Interviewer: The target is 3-hydroxyacyl-[acyl-carrier-protein] dehydratase FabZ from Planctomycetia: MKFSLIDQISEIHPGERISAIKCLSLAEEYLQDHFPRFPVMPGVLMLEAMTQTGAWLVRVTNNFSHSLTVLKEARNVKYGNFVEPGEMLIVKAELVKMDGNLASLKVSGELAGNVAVSSRIVLESYNSSGTDEPNITDQNAIRQLKQQYELLYRQHSAV

The starting nanobody, numbered sequentially, is: EVQLQASGGGFVQPGGSLRLSCAASGATDNVYAKGWFRQAPGKEREFVSAIGSGSGDRHYYADSVKGRFTISRDNSKNTVYLQMNSLRAEDTATYYCAWLGLGESLEDSLYWGQGTQVTVSS

Designer: Every structure, and every verdict on binding, is computed rather than measured.

Interviewer: The first trial makes the binder swaps p.Asp29Lys, p.Arg58Lys and p.Asp108Glu. Asp29 has no lasting contact, CDR2's Arg58 salt-bridges target Glu84 and Glu87, and CDR3's Asp108 hydrogen-bonds target His34 and the Gly43 backbone. Should we expect improvement?

Designer: Yes, improvement is expected, so this becomes the parent, our running best. Lys29 stays free and Lys58 keeps both bridges. Glu108 gives up His34 but bonds the backbone of target Gly43 and Val44. Its extra reach may help, though no swap is isolated.

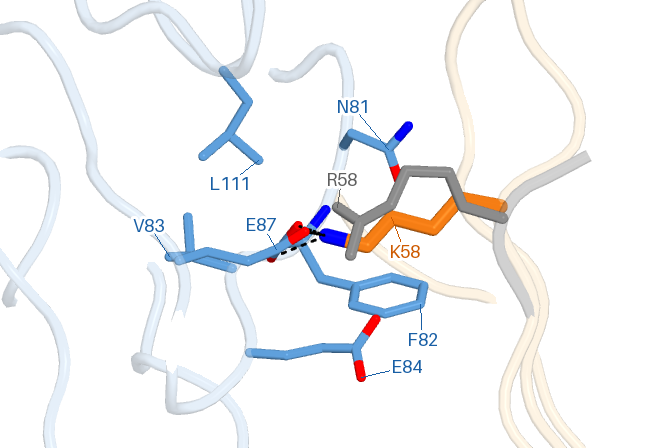
p.Arg58Lys beside target Phe82, Glu84 and Glu87, with the old side chain gray, the new orange and the target blue. Only one of the repeated predictions is pictured each time, with dashes for its possible hydrogen bonds; the text counts only contacts that most of the models share.

Interviewer: Give me a call on p.Asn30His, p.Tyr32Lys and p.Leu102Ile. In CDR1, Asn30 bonds the target backbone and Tyr32 nestles against target Pro42, Gly43, Met46, Tyr79 and Phe82. Leu102 meets target Val44 and Tyr79.

Designer: Cut; predicted binding worsens sharply. No reliable pose emerges. Putting a charge in that largely nonpolar pocket is one plausible cause.

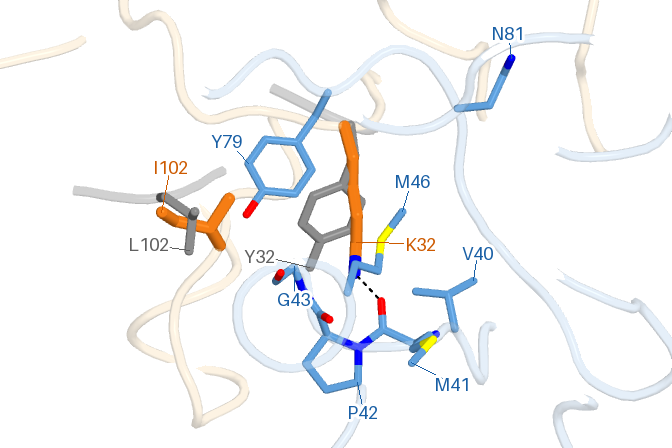
p.Tyr32Lys and p.Leu102Ile near target Gly43, Met46 and Tyr79.

Interviewer: Report the expected outcome of p.Tyr32Phe, p.Lys58Arg and p.Leu110Ala. Tyr32 fills that pocket, Lys58 holds the glutamates, and CDR3's Leu110 leans on target Phe35.

Designer: Likely impaired relative to the parent. Arg58 keeps the bridges, but Phe32 loses target Pro42, Gly43 and Met46, and Ala110 loses Phe35. The thinner packing probably costs.

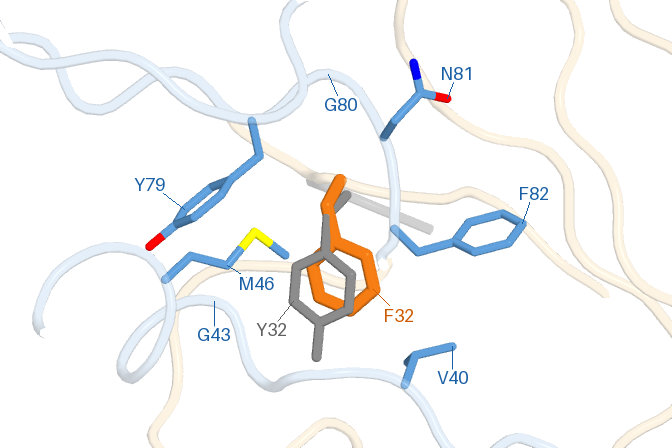
p.Tyr32Phe among target Val40, Tyr79 and Phe82.

Interviewer: Asn30 bonds the backbone of target Val77 and Tyr79. With p.Asn30Val alone, is binding tightened or loosened?

Designer: Greatly loosened, by the look of the prediction. The binder has no dependable placement. Valine's side chain cannot hydrogen-bond, so Asn30's amide may be anchoring this loop.

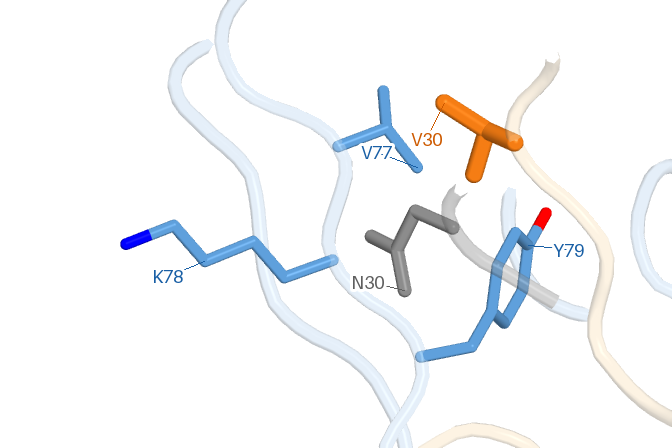
p.Asn30Val beside target Val77, Lys78 and Tyr79.

Interviewer: If we introduce p.Leu110Ile, where leucine rests on target Phe35, should the binder improve?

Designer: Yes, a large improvement is expected, and this is the new parent. Ile110 touches the same ring, so contacts don't explain the gain. Branching nearer the backbone might steady the loop.

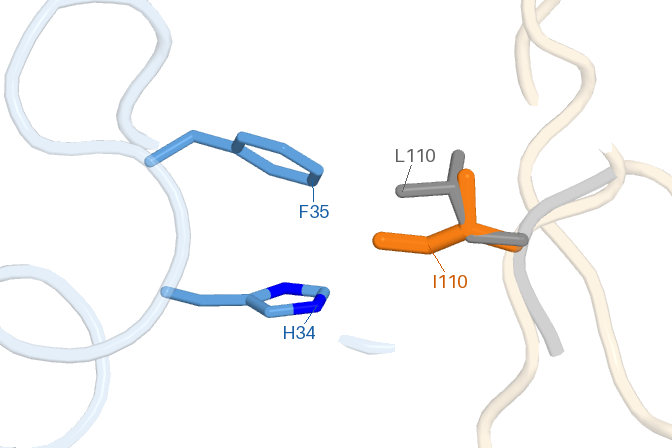
p.Leu110Ile beside target His34 and Phe35.

Interviewer: Keep or cut p.Tyr32Met, p.Ser53Lys and p.Lys58Tyr? Tyr32 occupies its pocket, CDR2's Ser53 bonds the backbone of target Tyr79, and Lys58 pairs with the glutamates.

Designer: Cut; modelled binding falls steeply. The complex has no trustworthy pose. Removing both the pocket's ring and the charge at 58 could explain it.

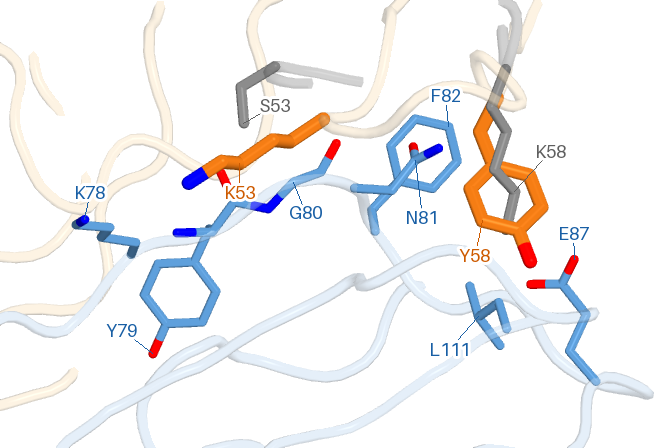
p.Lys58Tyr and p.Ser53Lys overlaid on the parent's pose, near target Tyr79, Phe82 and Glu87.

Interviewer: What is the forecast for p.Ala50Val? This CDR2 alanine sits against target Phe38.

Designer: Likely much impaired. Val50 keeps Phe38 and adds target Phe82, but extra contact needn't mean better fit. I suspect crowding between the rings.

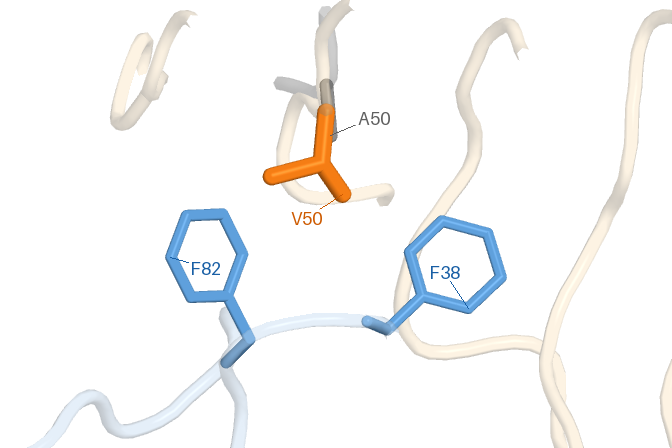
p.Ala50Val with target Phe38 and Phe82.

Interviewer: Do p.Gly56Asn and p.Asp57Pro tighten or loosen binding? Neither old CDR2 residue touches the target consistently.

Designer: They tighten it considerably in the model, and both carry forward. Asn56 and Lys58 gain backbone hydrogen bonds to target Asn81, which Pro57 grazes. The pair may stiffen the loop into a suitable shape.

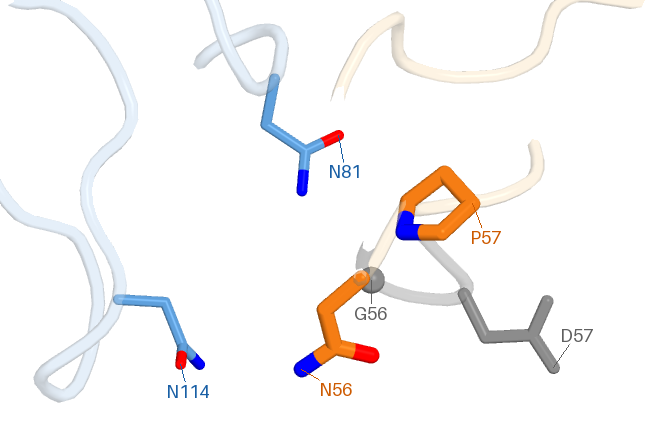
p.Gly56Asn and p.Asp57Pro near target Asn81 and Asn114.

Interviewer: In this parent, Tyr32 also hydrogen-bonds target His34. Should we expect p.Tyr32Ser to help?

Designer: No, expect a large decline. Ser32 only brushes the target's Tyr79 to Phe82 stretch, and binder Leu102 and Glu108 lose target Val44. Serine offers a hydroxyl but seems too short to fill the pocket or reach His34.

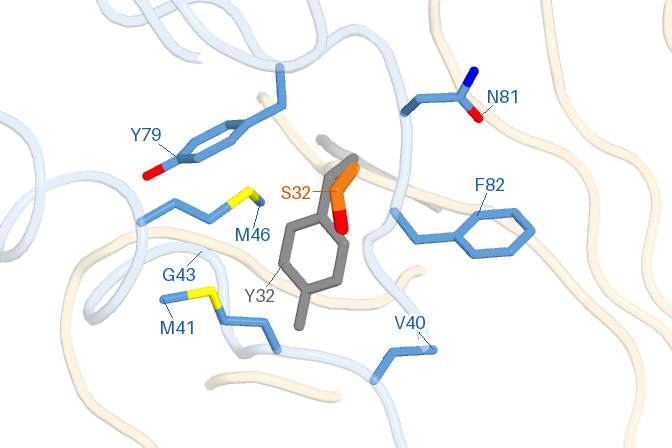
p.Tyr32Ser among target Gly43, Met46, Tyr79 and Phe82.

Interviewer: Your call on p.Tyr32Phe alone, keeping the pocket's ring without the hydroxyl that bonds target His34?

Designer: Cut; computed binding is far worse. Phe32 retains target Tyr79 and Phe82 but trades His34, Pro42, Gly43 and Met46 for Phe35 and Val40. Binder Glu108 loses its His34 bond too. The hydroxyl apparently positions the ring.

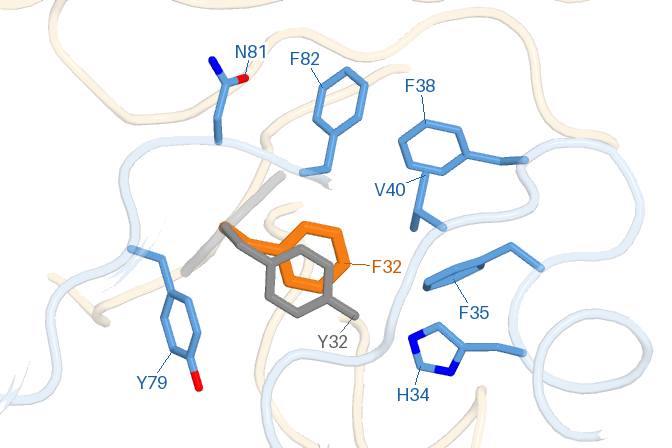
p.Tyr32Phe near target His34, Phe35, Val40 and Tyr79.

Interviewer: Report on p.Ser53Asp, p.Leu102Phe and p.Glu108Asp. Ser53 now skims target Tyr79 and Gly80, Leu102 covers target Gly43, Val44 and Tyr79, and Glu108 bonds target His34 and the Gly43 and Val44 backbone.

Designer: Likely severely impaired. Asp53 gains a backbone bond to target Gly80 and Phe102 spreads onto target Met41, Pro42 and Met46. But Asp108 loses those hydrogen bonds, and binder Tyr32 loses His34. A bulkier ring and shorter acid may together unsettle that network.

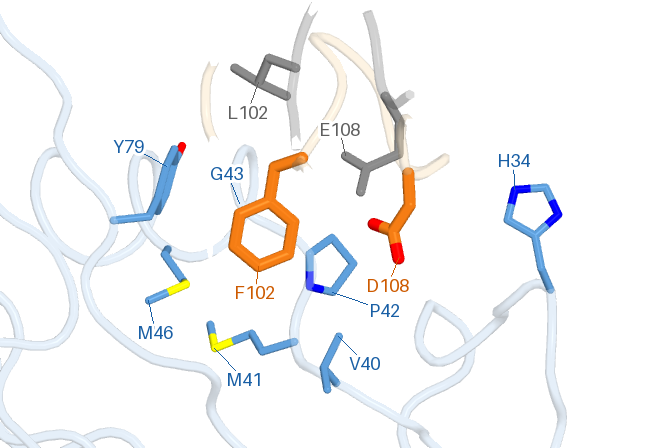
p.Leu102Phe and p.Glu108Asp near target His34, Gly43 and Met46, with the parent overlaid on the new pose.

Interviewer: Tighter or looser with p.Ile51Val, p.Leu106Glu and p.Glu107Lys? Ile51 lightly touches target Phe82, and the CDR3 pair just reach target Val44, with Leu106 also near target Leu47.

Designer: Much looser, the prediction suggests. Val51 and Glu106 keep faint contacts, Lys107 has none that lasts, and binder Glu108 loses its bond to target His34. Charge may sit poorly by that nonpolar patch, though these contacts explain little.

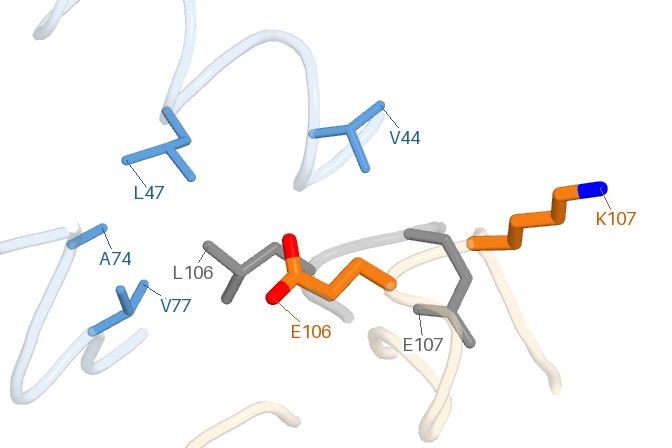
p.Leu106Glu and p.Glu107Lys near target Val44 and Leu47.

Interviewer: Would p.Ala33Val, p.Gly52Tyr and p.Lys58Gln improve things? Ala33 lies against target Phe82, Gly52 skirts target Gly80 to Phe82, and Lys58 bridges the glutamates.

Designer: No, expect a steep decline. No convincing pose is found. Glutamine cannot form salt bridges, and the two larger residues may lack room.

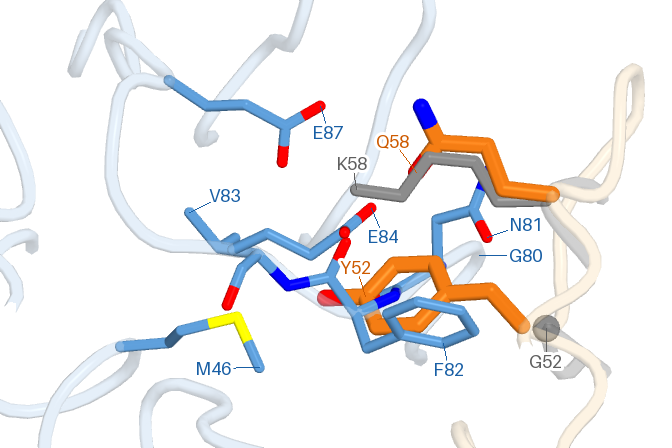
p.Lys58Gln and p.Gly52Tyr overlaid on the parent's pose, near target Phe82, Glu84 and Glu87.

Interviewer: Keep or cut p.Tyr32Trp, p.Gly54Met and p.Asn56Met? Tyr32 holds the pocket, while Gly54 and Asn56 make backbone bonds to target Gly80 and Asn81 respectively.

Designer: Cut; predicted binding drops heavily. The placement becomes uncertain. Tryptophan may overfill the pocket, or the methionines may distort CDR2.

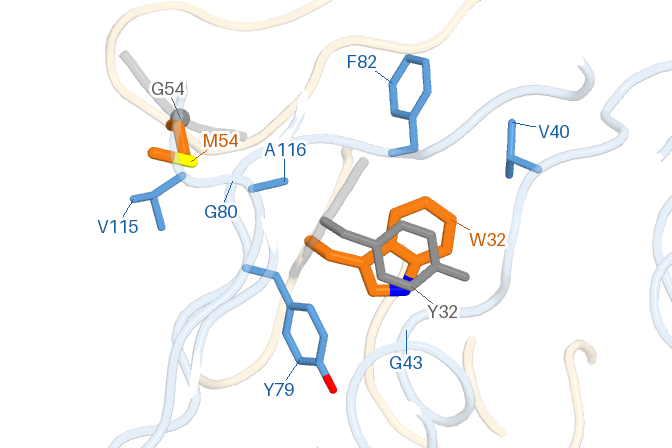
p.Tyr32Trp and p.Gly54Met near target Tyr79, Gly80 and Phe82.

Interviewer: What outcome do you expect from p.Val31Ile and p.Ile110Met? Val31 grazes target Tyr79, and Ile110 rests on target Phe35.

Designer: Likely well below the parent. Both contacts persist, yet binder Tyr32 and Glu108 lose their bonds to target His34. Either swap could be nudging those neighbours out of place.

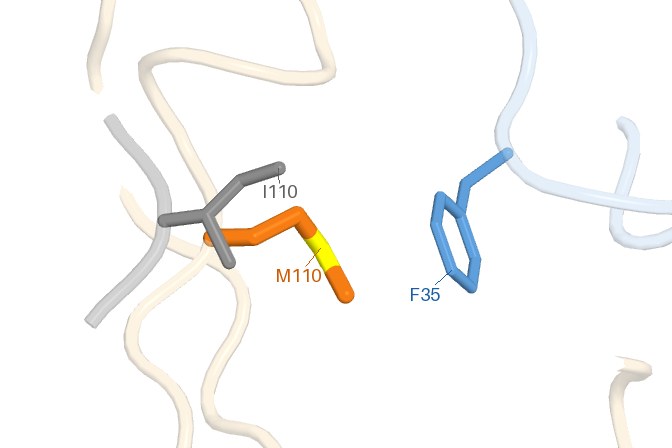
p.Ile110Met beside target Phe35.

Interviewer: Is binding tightened or loosened by p.Tyr32Ile, p.Asn56Arg and p.Pro57Ala? Tyr32 bonds target His34, Asn56 bonds target Asn81, and Pro57 brushes it.

Designer: Markedly loosened, as modelled. Ile32 keeps only target Gly43, Tyr79 and Phe82. Arg56 trades the Asn81 bond for contact with target Asn114, while Ala57 still brushes Asn81. Binder Glu108 loses its His34 and Gly43 bonds. Both anchoring regions seem disturbed.

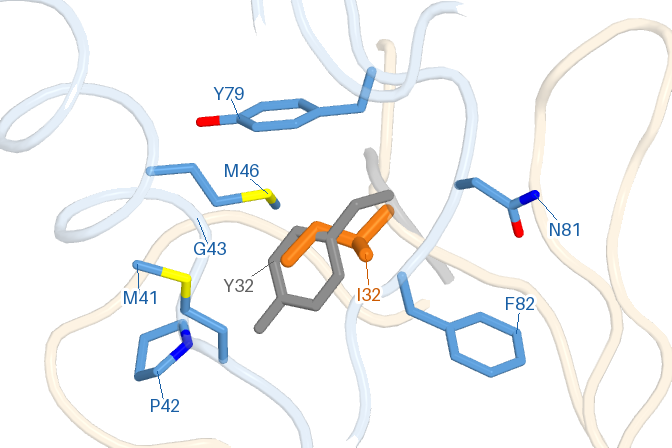
p.Tyr32Ile among target Gly43, Tyr79 and Phe82.

Interviewer: Which design comes out best?

Designer: The one combining p.Asp29Lys, p.Gly56Asn, p.Asp57Pro, p.Arg58Lys, p.Asp108Glu and p.Leu110Ile. It is predicted to bind far better than the start, with a confidently modelled interface: EVQLQASGGGFVQPGGSLRLSCAASGATKNVYAKGWFRQAPGKEREFVSAIGSGSNPKHYYADSVKGRFTISRDNSKNTVYLQMNSLRAEDTATYYCAWLGLGESLEESIYWGQGTQVTVSS

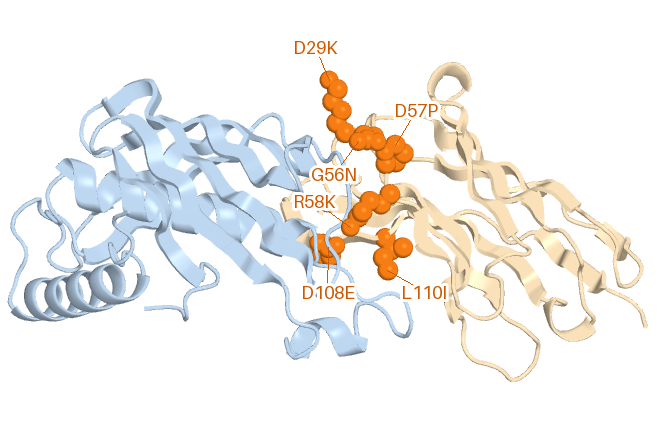
The whole final complex, target pale blue and binder pale orange, with changed side chains as orange spheres.

Interviewer: So what does this target want?

Designer: The predictions favor tyrosine at binder position 32, its ring against target Met46, Tyr79 and Phe82 and its hydroxyl at His34. They favor glutamate at 108, reaching His34 and the Gly43 and Val44 backbone, and a positive charge at 58 facing Glu84 and Glu87. Binder Gly54, Asn56 and Pro57 suit the target's Gly80 and Asn81 edge.

For nonpolar packing, they favor binder Ile110 on target Phe35, Leu102 on Val44 and Tyr79, and little Ala50 on Phe38 alongside framework Phe47 and Tyr60. They argue against replacing Tyr32, enlarging Ala50 or putting valine at 30, and, less certainly, against neutralizing 58 or crowding the small residues of CDR2.